Side-chain swaps in a minibinder against a Blastococcus anti-sigma factor antagonist

The target is an anti-sigma factor antagonist from Blastococcus, possibly a single domain of the full protein.

Target sequence: MDRTQTRDSGDTSGVRQFVADDLLGVEVAPSNGGAMVTVSPTGEVDFLTAAVLRSALLSCLQPPCTHVIVDLDEVTFLNCAGLTVLAEARHLAEADGIRLTLRGGQLAVRRPLQLTGLWARLTASPG

Its site combines a helical surface with neighbouring loops, and the design facing it is a 65-residue minibinder with two helices.

Starting binder sequence: SNGDEEEKEKALSKLLVALAEAEKNPVETLVKEYGLSLKEARKIARGLKPVEEAILEVVVPKIFN

In silico complex, binder last:
């Protein structure tokens, strides 16, 4: 099965899906004319699925996007493979002037983010 | 304590990459050498998460203090 679905029309109203088997799905939902994109992973982020999350995040780190929100509420497992992807995405977003924020997430998902300082960096309000 | 914040973030990134790679090698070995299914090997590898977090809890403050 193709792990990446990129046939979206490019319309800012179009929702896209990135799929890693039955283990991880990632919904990419633009809003505000494409200026805001919500990335909503569902399932497990580990060494096997992290590349699909990476692909979804990279797909929206470009104009017209200025703000990416990663909604962790449906993530059921996240380890250092997922942290690596999120740290890389933060770096790339900053390089392009795109704000990347995290929200939600169960305690088990938030704890590794908190231990690394990524949670604080990616949930802080801009000054 | 200033001017090297980028070095500290690089050190964190190297640690995260190393821990993520530490998950991959046992899974590949279990599948390739011992004949486990990928699902079985993933379930076993999930046991590494508390170890990863214990390492982060000890090492991250040493990077950033």
């Amino acid at each position: 099965m193709d792990r990446t679905q990129t046939r979206d029309s490019g319309d800012t109203s179009g929702v896209r899906q990135f799929v890693a088997d039955d283990l991880l799905g990632v919904e990419v939902a633009p809003s505000n004319g494409g200026a805001m994109v919500t990335v909503s992973p569902t399932g497990e982020v580990d060494f096997l699925t992290a590349a699909v999350l990476r692909s979804a995040l990279l797909s929206c780190l470009q104009p017209p996007c200025t703000h990416v929100i990663v909604d962790l509420d449906e993530v059921t497992f996240l380890n250092c493979a997922g942290l690596t992807v999120l740290a890389e995405a933060r770096h790339l977003a900053e390089a392009d002037g795109i704000r990347l924020t995290l929200r939600g997430g169960q305690l088990a998902v938030r704890r590794p983010l908190q231990l690394t300082g990524l949670w604080a960096r990616l949930t802080a309000s801009p000054g | 304590s200033n001017g090297d914040e980028e070095e500290k973030e690089k050190a964190l990134s190297k640690l995260l990459v190393a821990l993520a790679e530490a998950e991959k090698n046992p899974v590949e070995t279990l599948v390739k050498e011992y004949g486990l299914s990928l699902k079985e090997a993933r379930k076993i590898a999930r046991g590494l998460k508390p170890v990863e977090e214990a390492i982060l809890e000890v090492v991250v403050p040493k990077i950033f203090n």

The target's loops present acidic Glu44 and Asp46 beside hydrophobic Phe47, Leu48 and Phe77. Its helices offer an uncharged patch of Cys80, Ala81, Leu83, Thr84, Leu115 and Thr116, along with basic Arg90, Arg111 and Arg121.

Nothing here is measured: every structure and every outcome is a computed prediction. Each round makes swaps in the current lead, and they carry forward only if the variant comes out ahead.

What do S13Y + R46K do to the starting design?

Prediction: The effect is positive, and this variant becomes the current lead. In helix 1, Ser13 has no steady contact, whereas Tyr13 lies against the target's Thr84, Ala87 and Glu88. In helix 2, Lys46 keeps the arginine's salt bridge to target Glu44 and its packing on Phe77, but gives up the bridge to Asp46. The surface covered by the new ring is a plausible source of the gain, though this round cannot separate the swaps.

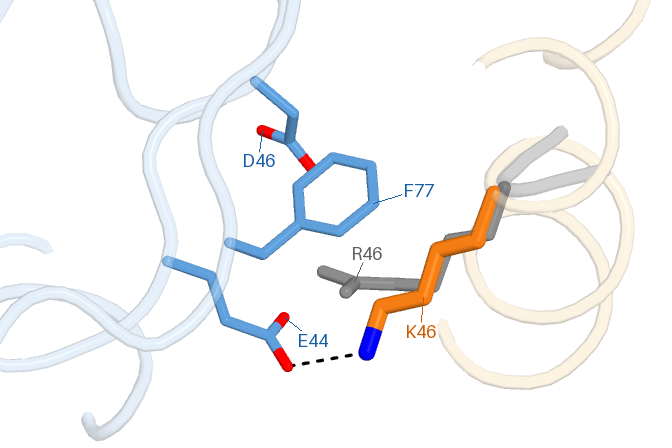
R46K, with the old side chain in gray, the new one in orange, and target Glu44, Asp46 and Phe77 in blue. Dashes in these pictures mark polar contacts in a single prediction; the text goes by what most predictions agree on, which may be fewer bonds.

How does the binder fare with K49R + F64T, both in helix 2?

Prediction: It comes out behind. Like the lysine, Arg49 rests on target Phe77 and hydrogen-bonds to the backbone of Leu78 and Ala108, and it also reaches Asn79 and Pro112. Thr64 loses the phenylalanine's glancing contact with target Arg121. Extra contacts do not ensure a better design, and either swap could be responsible.

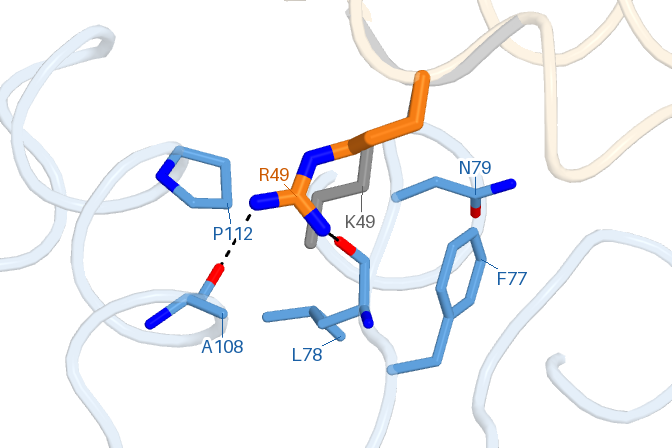
K49R with target Phe77, Leu78, Asn79, Ala108 and Pro112.

What follows from E7R, a charge reversal in helix 1?

Prediction: The result is about level. Neither side chain makes steady contact with the target, which probably explains the indifference to charge.

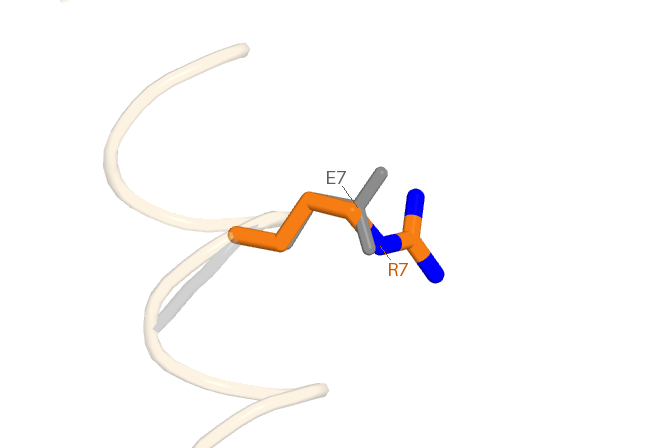
E7R, with no target residue near enough to be drawn.

What happens with Y13L + L16I + E52Q + F64Y?

Prediction: The modelled interaction gets far weaker, and the binder cannot be placed reliably. In the current lead, Tyr13 and Leu16 both meet target Thr84, Leu16 also contacts Leu83, Glu52 hydrogen-bonds to the backbone of Cys80, and Phe64 grazes Arg121. Changes in shape or charge could disturb this fit, but no single swap can be blamed.

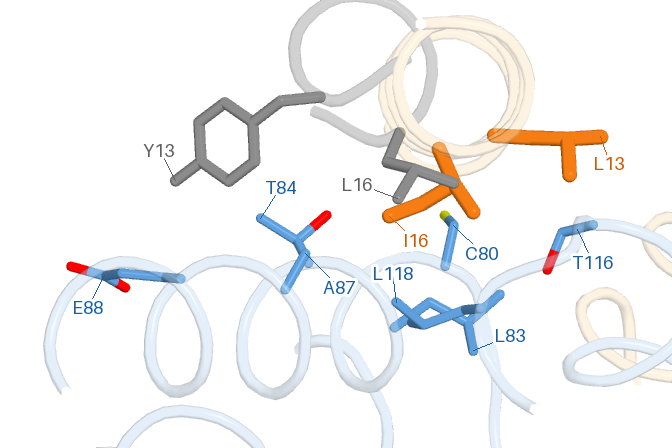
L16I and Y13L near target Leu83, Thr84, Ala87 and Glu88.

How do V17E + L19E, which add acids to helix 1, turn out?

Prediction: The effect is strongly negative, with no dependable model of the complex. Val17 only brushes target Thr84, while Leu19 sits against Cys80. A likely cost is stripping water from a carboxylate at a surface that offers it no positive partner.

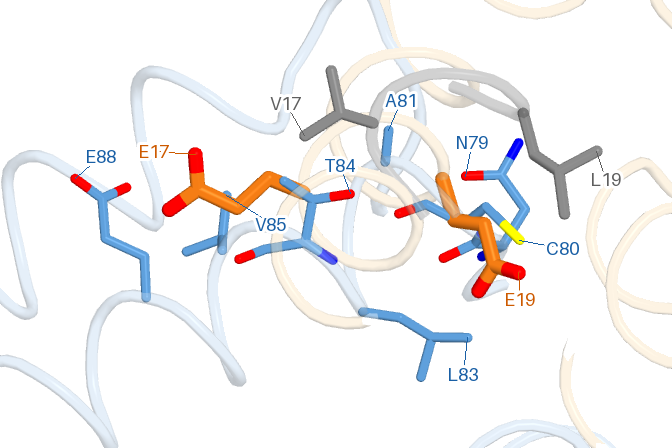
L19E and V17E, laid onto the earlier design's pose, near target Cys80, Ala81, Thr84 and Glu88.

Where does E5P + L38V leave the design?

Prediction: It stays roughly where it was. Pro5 drops the salt bridge from Glu5 to target Arg121, and the shorter Val38 hardly reaches target Leu48, on which Leu38 rests. Neither contact appears essential.

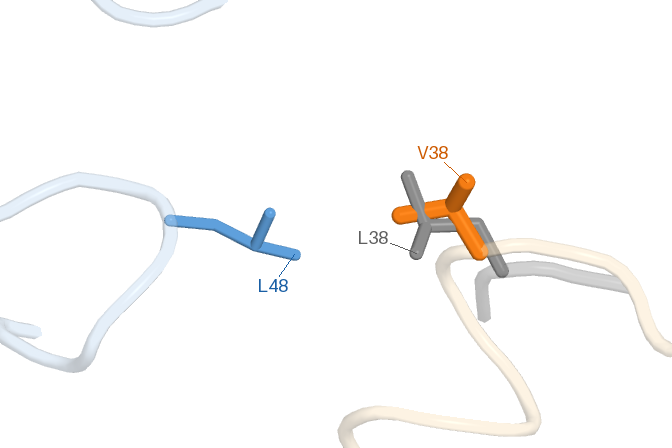
L38V beside target Leu48.

What about serine at both positions in E5S + K49S?

Prediction: The variant falls far behind, and its placement on the target is uncertain. Serine is too short to reproduce the reach of Lys49 across target Phe77 to the backbone of Leu78 and Ala108. Because the binder has just tolerated losing the Glu5 salt bridge, removing Lys49 is the likelier cause.

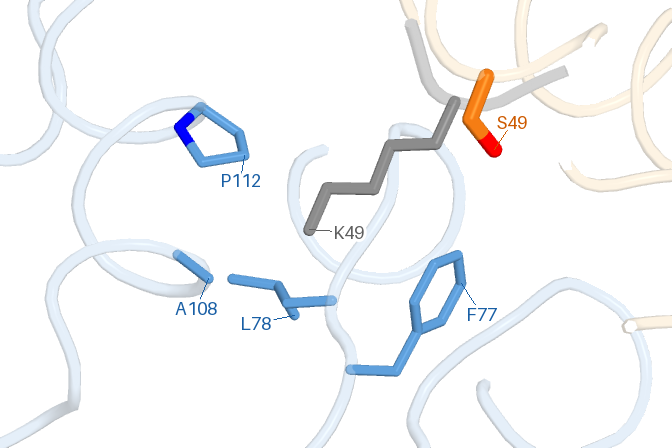
K49S with target Phe77, Leu78, Ala108 and Pro112.

What is the effect of Y13F + K24E in helix 1?

Prediction: It is essentially neutral. Phe13 covers target Thr84, Ala87 and Glu88 as tyrosine does, and Glu24 leans on target Phe47 as lysine does. That contact presumably uses the side chain's carbon atoms more than its charge.

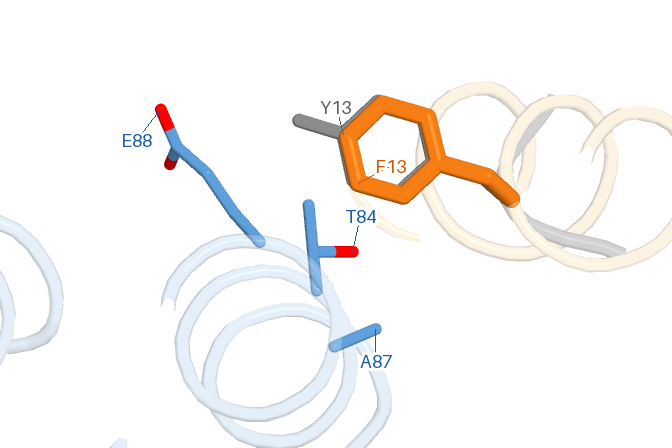
Y13F against target Thr84, Ala87 and Glu88.

How does E5D + L16I + E53L + L56I compare with the current lead?

Prediction: It comes out far behind, and no convincing bound arrangement emerges. Leucine cannot keep the salt bridge from Glu53 to target Arg111, and aspartate shortens the acid facing Arg121. Isoleucine branches closer to the backbone, so it may fit poorly where Leu16 meets target Leu83 and Thr84, or where Leu56 meets Leu115 and Thr116. The individual costs are unknown.

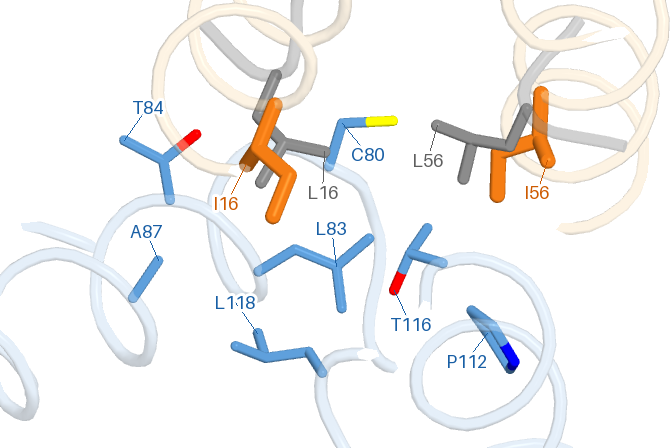
L16I and L56I near target Cys80, Leu83, Thr84 and Thr116.

What comes of L12V + L56F, shrinking one side chain and enlarging another?

Prediction: The modelled interaction gets much weaker. Val12 still touches target Thr116, and Phe56 adds Leu83 to the leucine's partners, Leu115 and Thr116. The contacts do not explain the drop, although the ring may crowd a space suited to leucine.

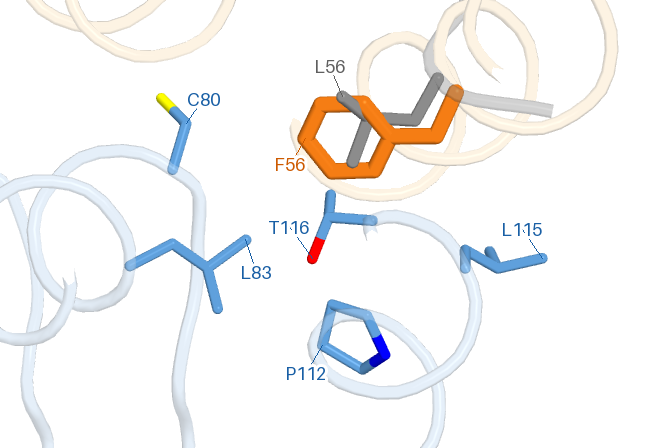
L56F among target Leu83, Leu115 and Thr116.

How does the design respond to L38G + K46I in helix 2?

Prediction: The effect is negative. Gly38 scarcely meets target Leu48, and Ile46 stays on Phe77 but loses the salt bridge to Glu44. New packing, including binder Ala45 on target Phe77, does not compensate. Both the missing charge and glycine's tendency to loosen helices could contribute.

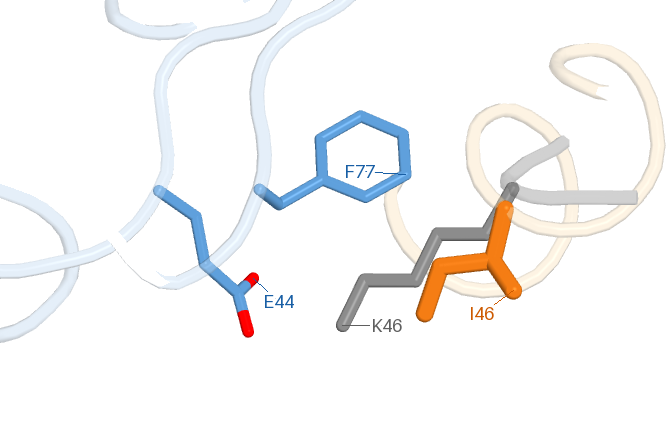
K46I beside target Glu44 and Phe77.

What do D4E + E9L + E33D + G47K do together?

Prediction: The modelled interaction gets stronger, and all four swaps enter the current lead. Positions 4, 33 and 47 have no steady target contact before or after. Glu9 bridges to target Arg90 and Arg121 but lies near the like-charged Glu94; Leu9 instead packs against Arg121. Binder Glu6 takes over the bridge to Arg90, itself near Glu94, and Leu12 reaches target Leu118. The gain might come from this rearrangement or from a steadier helix once Gly47 is replaced.

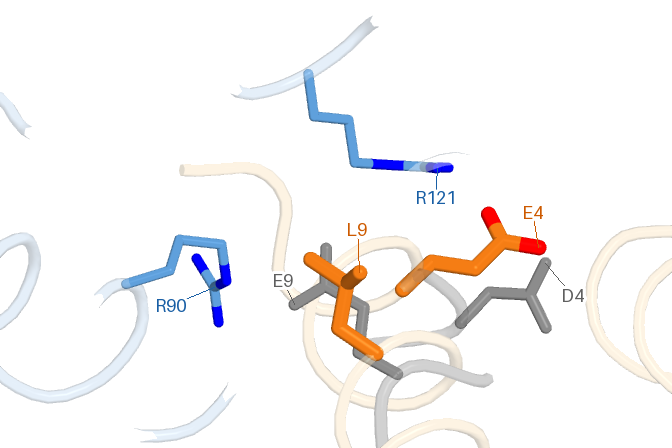
E9L and D4E with target Arg90 and Arg121.

What does P26V do within helix 1?

Prediction: The variant comes out ahead and becomes the current lead. Neither residue steadily touches the target, and contacts from binder Leu12 to target Leu118 and from Lys49 to Asn79 disappear, so the interface offers no explanation. Proline lacks the backbone NH used in helical hydrogen bonds, and replacing it may help the helix hold nearby Glu23 and Val27 against target Phe47.

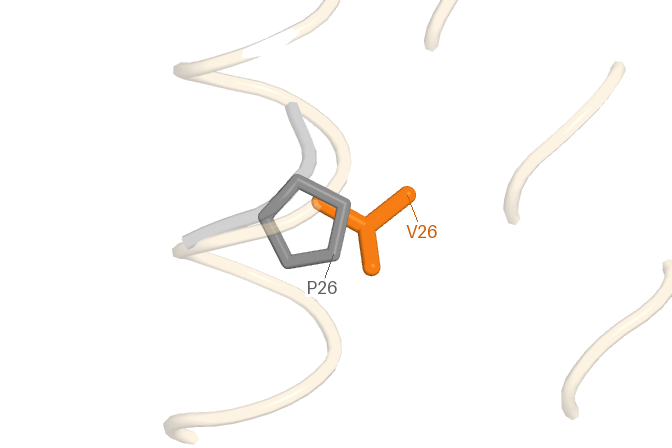
P26V, with no target residue within drawing range.

What happens with L19F + E53K + E57F + F64L?

Prediction: The effect is large and negative. Phe19 still meets target Cys80, and Lys53 and Phe57 remain on Leu115. However, the salt bridge from Glu57 to target Arg111 is gone, and Leu64 only skims Arg121, where Phe64 packs. Removing acids and adding a positive charge near Arg111 is a plausible penalty, though it is not tested alone.

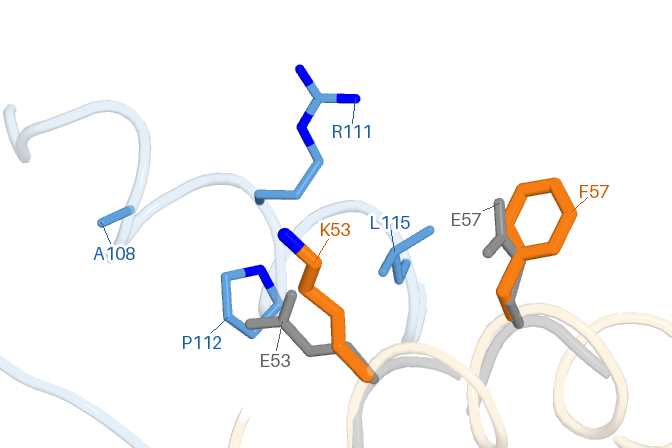
E53K and E57F near target Arg111, Pro112 and Leu115.

How does E23L + K24W + R42V + E53D turn out?

Prediction: The modelled interaction gets weaker. Leu23 and Trp24 stay against target Phe47, and Asp53 against Leu115. Lost are the hydrogen bonds from Glu23 to target Asn79 and the Phe47 backbone, and the salt bridges from Arg42 to Glu44 and Asp46. Binder Lys46 picks up Asp46, but Lys49 loses its bond to target Leu78. These loops seem to need polar partners as well as hydrophobic cover.

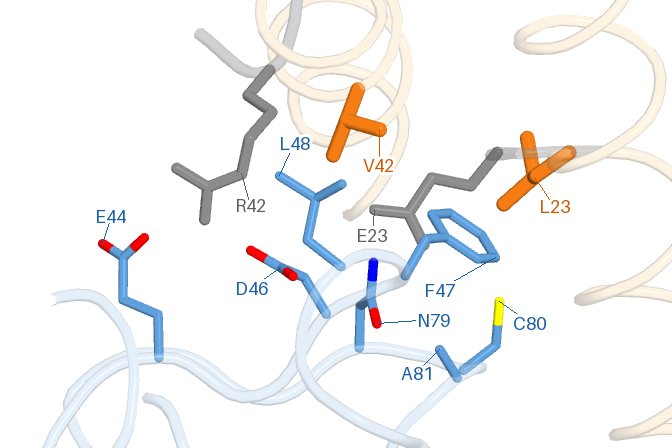
R42V and E23L with target Glu44, Asp46, Phe47, Leu48 and Asn79.

What results from E5R + L12F, early in helix 1?

Prediction: The variant comes out behind. Arg5 trades a salt bridge to target Arg121 for one to Glu94, but brings positive charge close to Arg90. Binder Glu6 loses its bridge to Arg90, and Leu9 leaves Arg121. Phe12 keeps the leucine's contact with target Thr116. Either the disturbed charge pairing or the ring's bulk may be at fault.

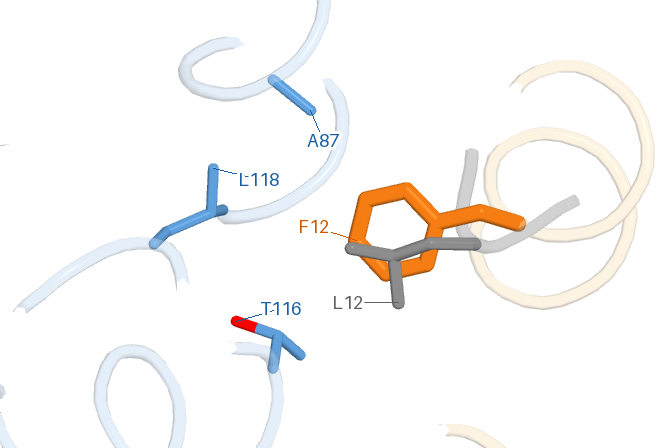
L12F near target Ala87, Thr116 and Leu118.

What does Y13F do on its own?

Prediction: There is little change. Both rings lie on target Thr84 and Glu88, suggesting that the tyrosine hydroxyl is dispensable.

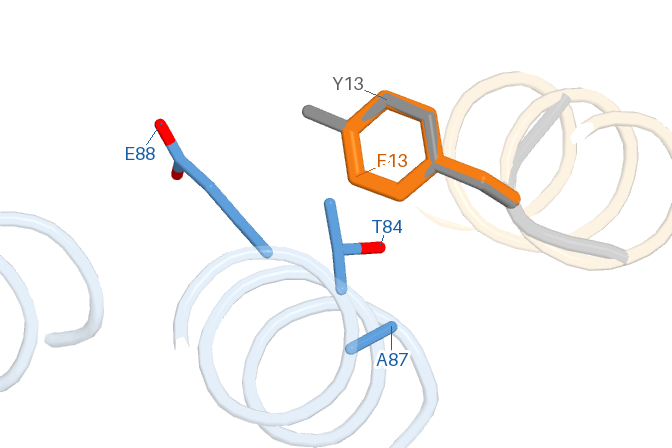
Y13F beside target Thr84, Ala87 and Glu88.

How does the binder fare with V17L + E53M?

Prediction: It comes out about even. Leu17 sits more fully on target Thr84 than valine does, and Met53 adds Pro112 while keeping Leu115. In this lead Glu53 no longer bridges to target Arg111, whereas Glu57 does, which may be why a neutral replacement is tolerated.

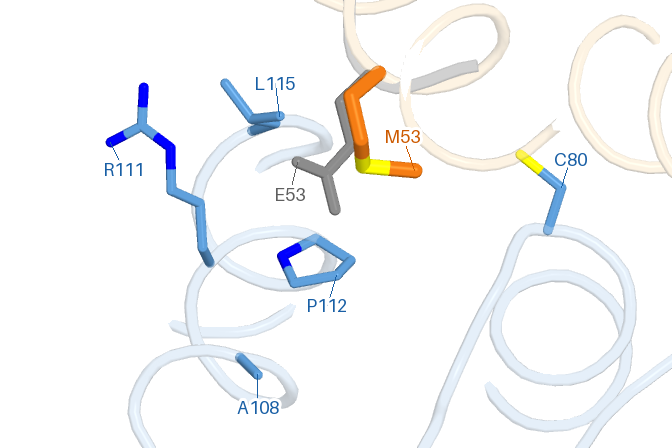
E53M near target Arg111, Pro112 and Leu115.

What is the effect of K46R, which restores the starting residue?

Prediction: The modelled interaction is about the same. Arg46 regains the salt bridge to target Asp46 while keeping Glu44 and Phe77. Since either base serves here, S13Y probably accounts for the first round's gain.

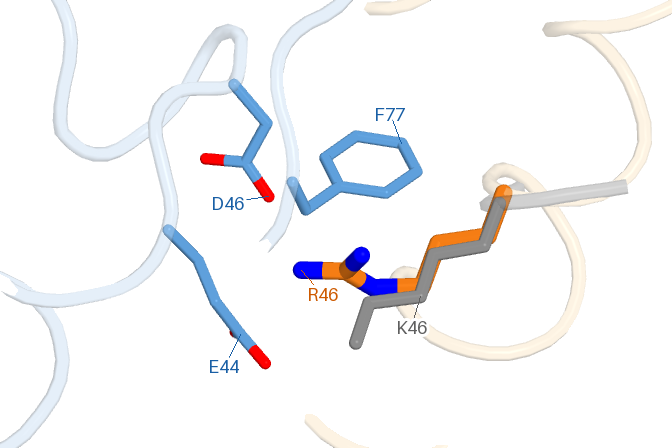
K46R with target Glu44, Asp46 and Phe77.

The best design overall carries D4E + E9L + S13Y + P26V + E33D + R46K + G47K. It comes out far ahead of the start in the prediction, with a confidently modelled interface.

Final binder sequence: SNGEEEEKLKALYKLLVALAEAEKNVVETLVKDYGLSLKEARKIAKKLKPVEEAILEVVVPKIFN

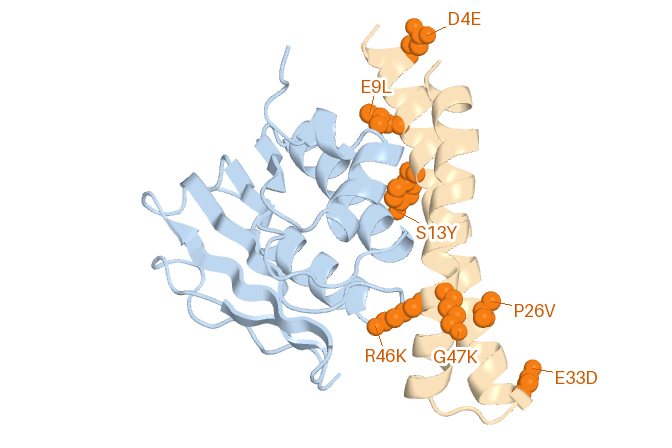
The whole final complex, with the target in pale blue, the binder in pale orange, and side chains that differ from the start as orange spheres.

What does this target want from a binder?

Against the target's helices, the predictions favor an aromatic ring at binder position 13, over Thr84 and Glu88. They also favor keeping leucines at 12, 16, 19 and 56 against the patch around Cys80, Leu83 and Thr116. Every variant that alters these leucines falls behind, though each also carries other swaps.

Around that patch, they favor matched polar groups: binder Arg42 and either lysine or arginine at 46 for the acidic loop, Lys49 for the backbone of Leu78 and Ala108, Glu23 for Asn79, Glu52 for the backbone of Cys80, and Glu57 for Arg111. These assignments also rest mostly on combined swaps. Within the binder, valine is preferred to proline at 26, while Leu9 and Lys47 belong to a favorable combination.

The predictions argue against putting acids on the uncharged patch, adding positive charge near target Arg90 or Arg111, shortening binder Lys49, and trading salt bridges to the acidic loop for hydrophobic contact alone.